The target, UPF0235 protein DRR08_17095 from Gammaproteobacteria: MDNYQLPITNYQLPITNYQLPITKNGEKVMTFYHWEGEDLVLFVHVQPRASRAGIVGVHGDKLKVKITSAPVDGQANADVCKLFSKVFGVAKSRIVLRSGHTSRDKCFCIKSPKNLPDLIASPMRISR

The starting binder, a nanobody: EVQLVESGGGLVQAGGSLRLSCVASGITVSTSTMAWYRQPPGNERDWVATIEGDRTVYADSVKGRFTVSRDNAKNTLYLQMNSLEPEDTATYYCWDFRRRIWGQGTLVTVSS

In silico complex, binder last:
């Protein structure tokens, strides 16, 4: 049974206070997302030049998404924001690219998502 | 093994300036995508800024006041904070995106 990690108040120790599952001998299992309050942080691997945009699935510690545009530049980032706007039910202005501007490996923040795909899978743990 | 150690926090009056340091071991700061976060008392941790190569990105609340930089010889990430406001009071953390780890944090208190 996977336990979500309670937000640990980190006033003294440098540990993650985000929900990271631990599934073997105390080693953290890296997942493709964590929460910062009501905001969702996603670690994404982008597959460009696909015939259609969409979420492919989880691969290791990243969410694999596909987009139709070229792999780097403002168009790829815009395509992912457009996809996530539809998937998470928020305006594009609530989607912040935190890292990976020219990389296929990107980190996005989705501010207060209204919808969650089943892959963010403790959807029953996230009742807001 | 990766370790991040923040320092440079303290008490400062509104309008003042402070520079925070994050000394890294086990990673190379010049080639890492790293960030600063802060946690105001009693609140959730907030993203402040990211540095990736030559590119920096800032949260709207700190744009124009905060600057991220690094010293590759010292393997150190900096946060220069100017025009500080009481709302900037928080424990500040550096973060490595690849390993998804935090430092210990350094407390900044801005008094009015």
């Amino acid at each position: 049974m996977d336990n979500y990690q309670l937000p640990i108040t980190n006033y003294q120790l440098p540990i993650t206070n985000y929900q990271l599952p631990i599934t073997k001998n105390g080693e953290k299992v890296m997942t493709f997302y964590h929460w910062e309050g009501e905001d969702l942080v996603l670690f994404v691997h982008v597959q460009p030049r696909a015939s259609r945009a969409g979420i492919v699935g989880v691969h290791g510690d990243k969410l694999k998404v596909k987009i139709t545009s070229a792999p780097v530049d403002g168009q790829a980032n815009a395509d992912v924001c457009k996809l996530f706007s539809k998937v998470f039910g928020v305006a594009k202005s609530r989607i912040v690219l935190r890292s990976g501007h020219t990389s296929r490996d990107k980190c996005f923040c989705i501010k207060s998502p209204k919808n969650l795909p089943d892959l963010i899978a403790s959807p029953m743990r996230i009742s807001r | 093994e990766v370790q991040l150690v923040e320092s440079g926090g303290g008490l400062v009056q509104a309008g003042g300036s402070l520079r925070l340091s994050c000394v890294a071991s086990g990673i190379t700061v010049s080639t890492s995508t790293m960030a600063w976060y802060r946690q105001p008392p009693g609140n959730e941790r907030d993203w402040v800024a990211t540095i990736e190569g030559d590119r920096t990105v800032y949260a709207d609340s700190v744009k124009g006041r905060f600057t991220v930089s690094r010293d590759n010889a010292k393997n150190t990430l900096y946060l220069q904070m100017n025009s500080l406001e009481p709302e900037d009071t928080a424990t500040y953390y550096c973060w490595d995106f690849r390993r998804r780890i935090w430092g210990q944090g350094t407390l900044v208190t801005v008094s009015s």

The site centred on target residues R98 to H101, where a strand runs into a loop. Binder Y37, W47 and T50 met target R98, while E52 and R55 of CDR2 reached the loop. In CDR3, F97 lay against target F43, S99 and C107, and R100 formed a salt bridge with target D61.

Residues are numbered sequentially along each chain, not by an antibody scheme. All structures and outcomes were computed, with effects judged by comparing predicted interfaces rather than by measurement. Each mutant was made from the best design so far, called the parent.

## Mutant 1: position 99

R99->L came out ahead in the prediction and became the parent. This CDR3 arginine had only grazed target M30; the leucine grazed target K28 instead, and the binder shifted its pose. Removing a positive charge near a lysine may have helped.

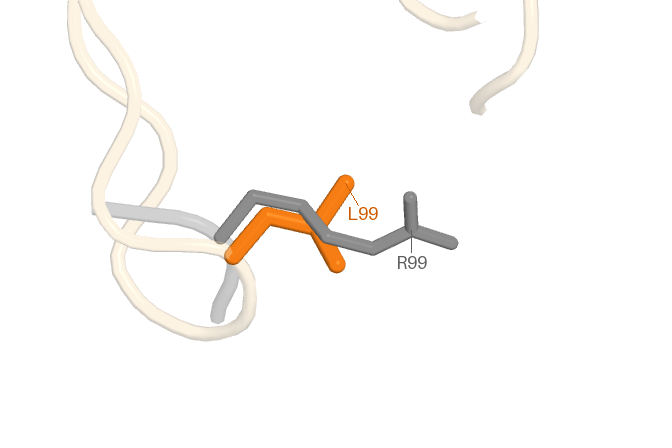
R99->L, with the old side chain gray and the new one orange; target residues, otherwise blue, are too distant to be drawn. These views use one predicted model apiece and draw its polar contacts as dashes; the description keeps to bonds found in a majority of the models.

## Mutant 2: positions 52 and 97

Predicted affinity decreased sharply with E52->H + F97->Y. Binder E52 had hydrogen-bonded to the backbone of target G100 and H101, and F97 had rested against target R98, S99 and C107. The mutant could not be placed reliably. Lost hydrogen bonds or a poorly accommodated tyrosine hydroxyl could each have been responsible.

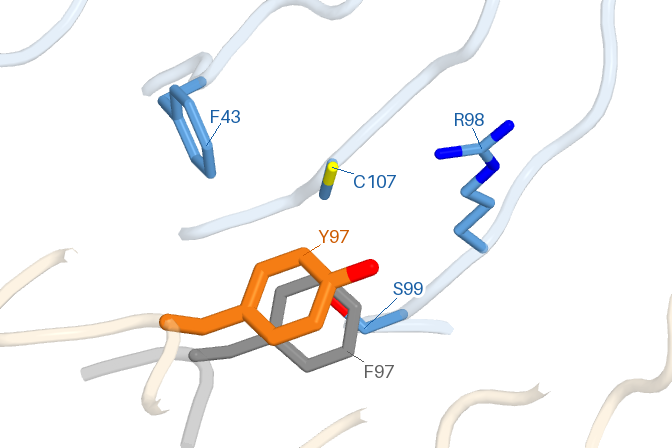
F97->Y with target F43, R98, S99 and C107.

## Mutant 3: positions 33 and 52

T33->H + E52->S came out far behind in the prediction, with no dependable pose. Histidine added bulk where T33 of CDR1 had brushed target S99, while serine was probably too short to reach the backbone that E52 had held. The two effects could not be separated.

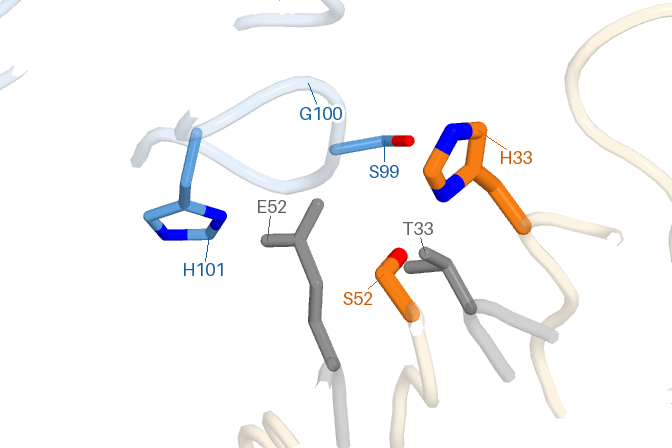
T33->H + E52->S with target S99, G100 and H101.

## Mutant 4: position 98

R98->Y was expected to reduce affinity. The binder's own R98, in CDR3, had made only marginal contact with target M30, yet the mutant's placement became uncertain. So faint a contact did not explain the loss.

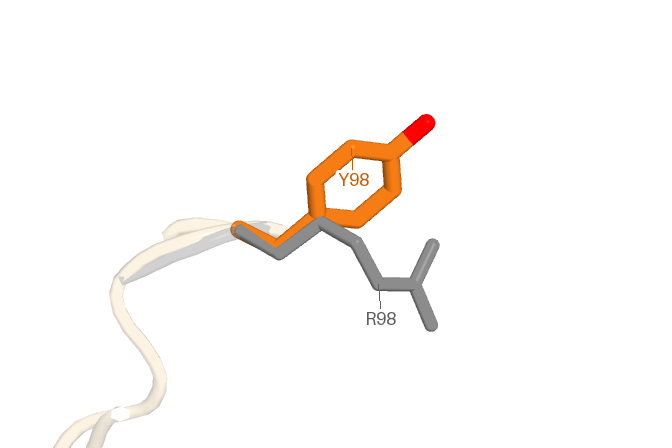
Binder R98->Y laid onto the parent's pose, with no target residue near enough to draw.

## Mutant 5: position 28

T28->D left predicted affinity essentially unchanged, and the parent was retained. Neither side chain made a persistent target contact from this CDR1 position, so the added charge apparently had little to act on.

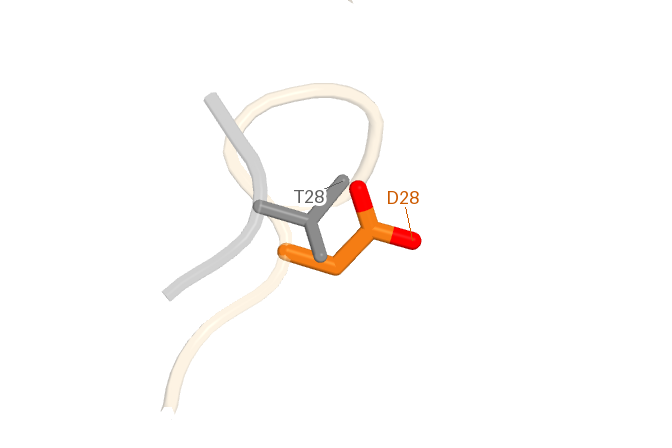
T28->D, with no target residue within drawing range.

## Mutant 6: position 33

With T33->K, predicted affinity decreased greatly. The light contact with target S99 gave way to a complex with no convincing pose. A long, charged lysine probably found too little room against the target strand, and may also have been repelled by target R98.

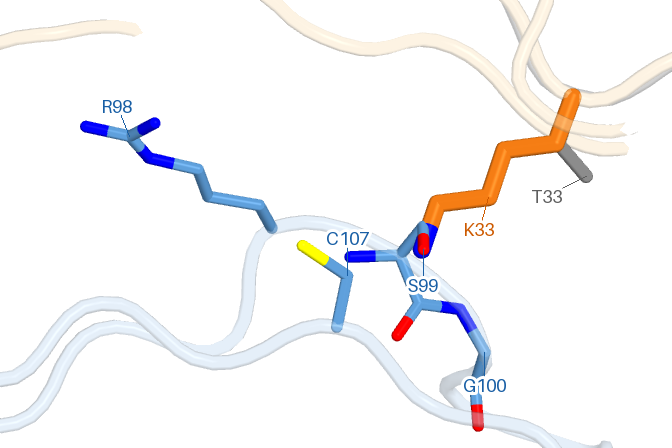
T33->K laid onto the parent's pose, with target R98, S99, G100 and C107.

## Mutant 7: position 55

R55->N came out behind in the prediction. Asparagine still lay against target H101 and even added a hydrogen bond to it, while binder F97 gained contact with target F43. However, F97 lost target R98, and framework R45 and W102 lost target Y18. These wider losses may have outweighed the gains.

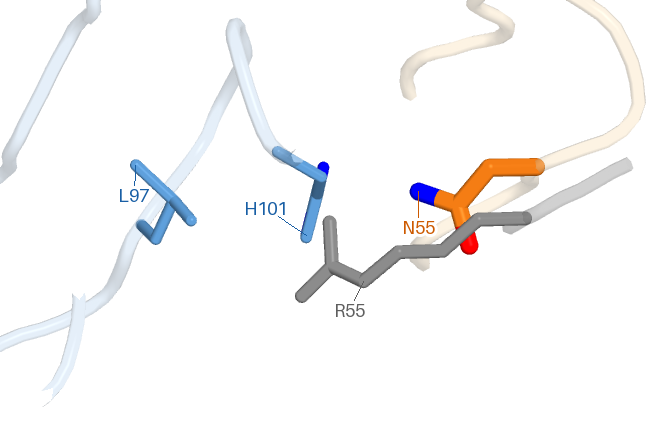
R55->N with target L97 and H101.

## Mutant 8: position 52

E52->Y was expected to reduce affinity severely, and no reliable pose emerged. A carboxylate is well suited to accepting hydrogen bonds from backbone amides, such as those of target G100 and H101. A bulky phenol probably could not fill that role, in keeping with the earlier histidine and serine mutants.

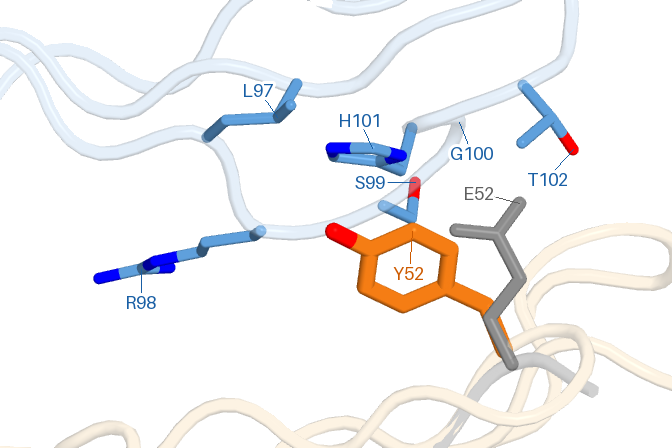
E52->Y laid onto the parent's pose, with target L97 through T102.

## Mutant 9: positions 57 and 101

Predicted affinity increased with V57->I + I101->P, and both mutations were carried forward. Valine had skimmed target L97 and R98, whereas the larger isoleucine settled against that arginine. Proline, like its predecessor, hardly reached target K28. Elsewhere, binder Y37 gained a hydrogen bond to target E36 and W95 met target F43, although R45 lost target Y18. Fuller packing or a stiffer CDR3 could have contributed, but neither mutation was tested alone.

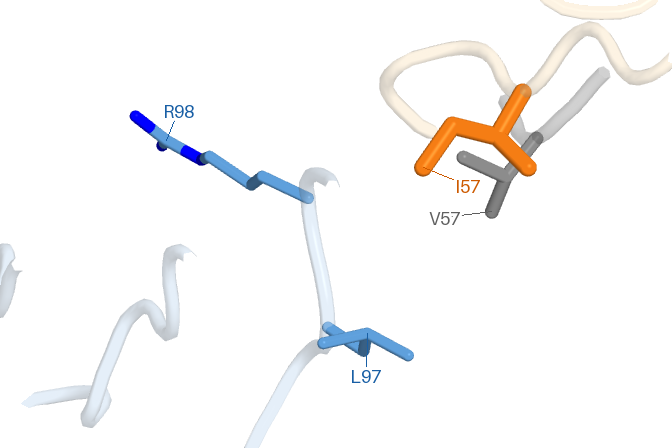
V57->I with target L97 and R98.

## Mutant 10: positions 55 and 57

R55->I + I57->F fell far behind the new parent in the prediction and could not be positioned with confidence. Binder R55 had leaned on target H101, and I57 on target R98. Isoleucine may have lacked the reach for the first contact, or phenylalanine may have crowded the second.

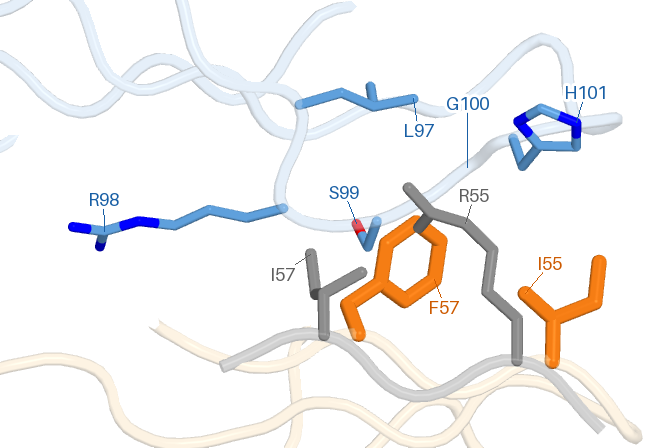
R55->I + I57->F with target L97 through H101.

## Mutant 11: position 101

P101->D caused a large decrease in predicted affinity and left the pose unresolved. Proline's glancing contact with target K28 did not account for this, especially as aspartate might attract a lysine. A change in CDR3 conformation was one possible cause.

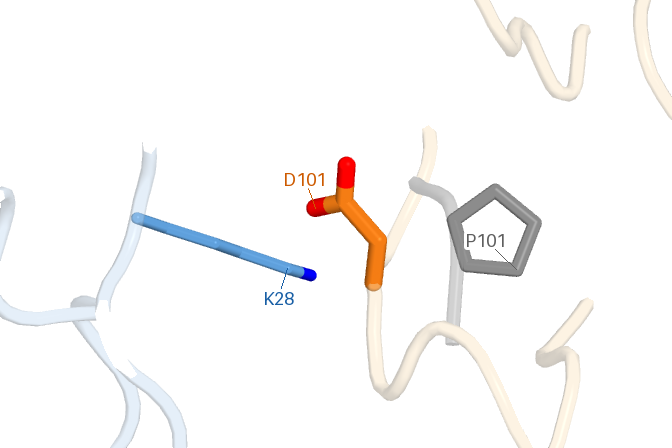
P101->D with target K28.

## Mutant 12: position 55

R55->S was expected to reduce affinity greatly. Arginine had lain against target H101, and with serine no trustworthy pose remained. Since asparagine had kept that contact at a smaller cost, albeit in an earlier parent, serine was plausibly too short to cover the histidine ring.

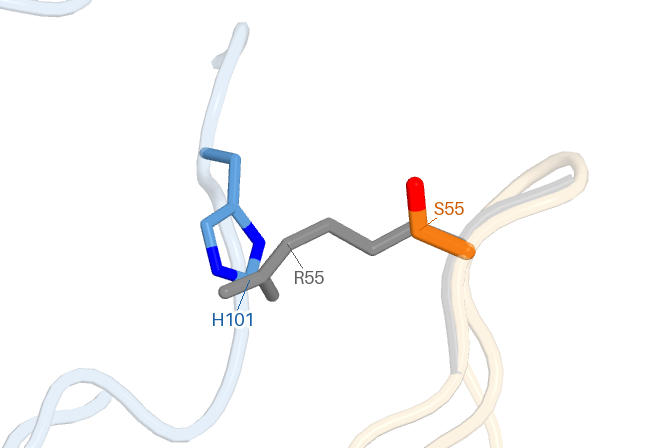
R55->S with target H101.

## Mutant 13: positions 99 and 100

The prediction put L99->I + R100->D far behind, without a settled pose. Binder L99 had merely brushed target M30. R100, though near the like charge of target K62, had contacted M30 and F43, hydrogen-bonded to the backbone of T31 and D61, and paired with the D61 carboxylate. Charge reversal within this network was the likelier cause, although it was not isolated.

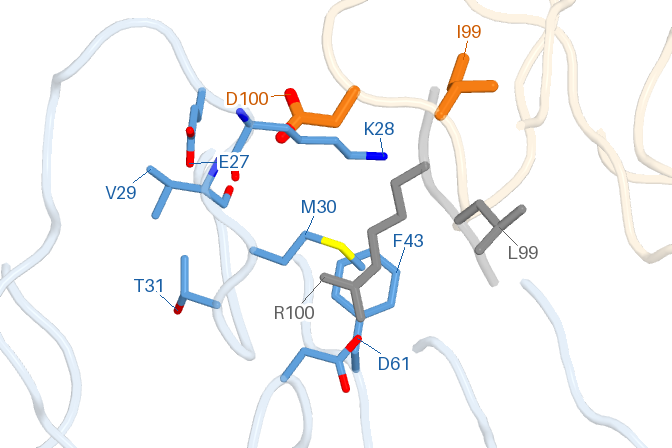
L99->I + R100->D laid onto the parent's pose, with target residues including M30, T31, F43 and D61.

## Mutant 14: position 99

Predicted affinity decreased with L99->Q. Leucine had lightly touched target M30, and glutamine touched K28 and M30 just as lightly, so the contacts offered little explanation. Leucine's advantage over both glutamine and arginine suggested a preference for a nonpolar side chain.

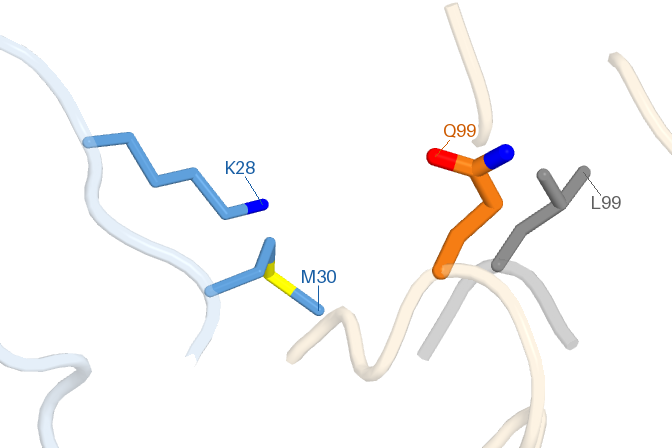
L99->Q with target K28 and M30.

## Mutant 15: position 97

F97->S came out far behind in the prediction. The phenyl ring had covered target R98, S99 and C107, and without it the binder found no credible placement. A small, polar serine presumably left this strand surface unfilled.

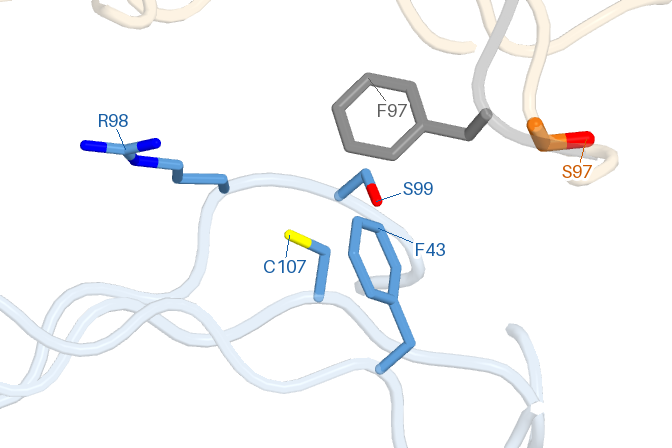
F97->S with target F43, R98, S99 and C107.

## Mutant 16: position 33

T33->A was expected to enhance affinity greatly and was kept. Alanine, like threonine, only skimmed target S99, while binder E52 lost its packing against target G100 and its hydrogen bond to the H101 backbone. The contacts therefore did not explain the gain. Together with the lysine result, it suggested that a small side chain let the surfaces fit more comfortably.

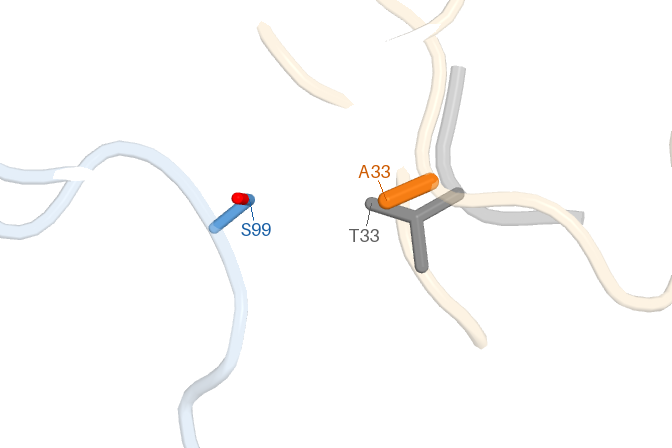
T33->A with target S99.

## The final design

The best design carried T33->A + V57->I + R99->L + I101->P. It came out far ahead of the starting nanobody in the prediction, with a confidently modelled interface.

Its sequence: EVQLVESGGGLVQAGGSLRLSCVASGITVSTSAMAWYRQPPGNERDWVATIEGDRTIYADSVKGRFTVSRDNAKNTLYLQMNSLEPEDTATYYCWDFRLRPWGQGTLVTVSS

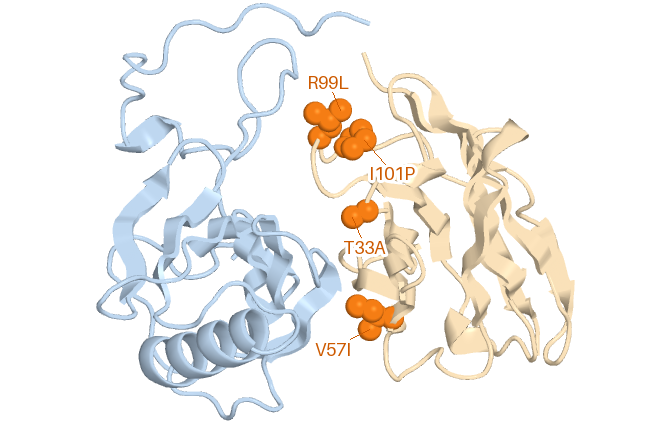
The final complex, with the target pale blue, the binder pale orange and side chains that differ from the start as orange spheres.

The predictions favored a binder that surrounded target R98, using hydrogen bonds from Y37 and T50 and nonpolar packing from W47, I57 and the aromatic F97. On one side, the target loop was best met by glutamate at binder position 52, bonding to the G100 backbone, and a long arginine at 55, lying against H101. On the other, binder R100 supplied the positive charge for target D61 and joined W95 against target F43. At the margins, the predictions preferred a small alanine at binder position 33 and a nonpolar leucine at 99, and accommodated proline at 101.

The changes to avoid, by the same predictions, were a long, charged side chain at binder position 33, replacement of E52, shortening of R55, loss of the ring at 97, tyrosine at 98, polar residues at 99, and aspartate at 101 or, probably, at 100.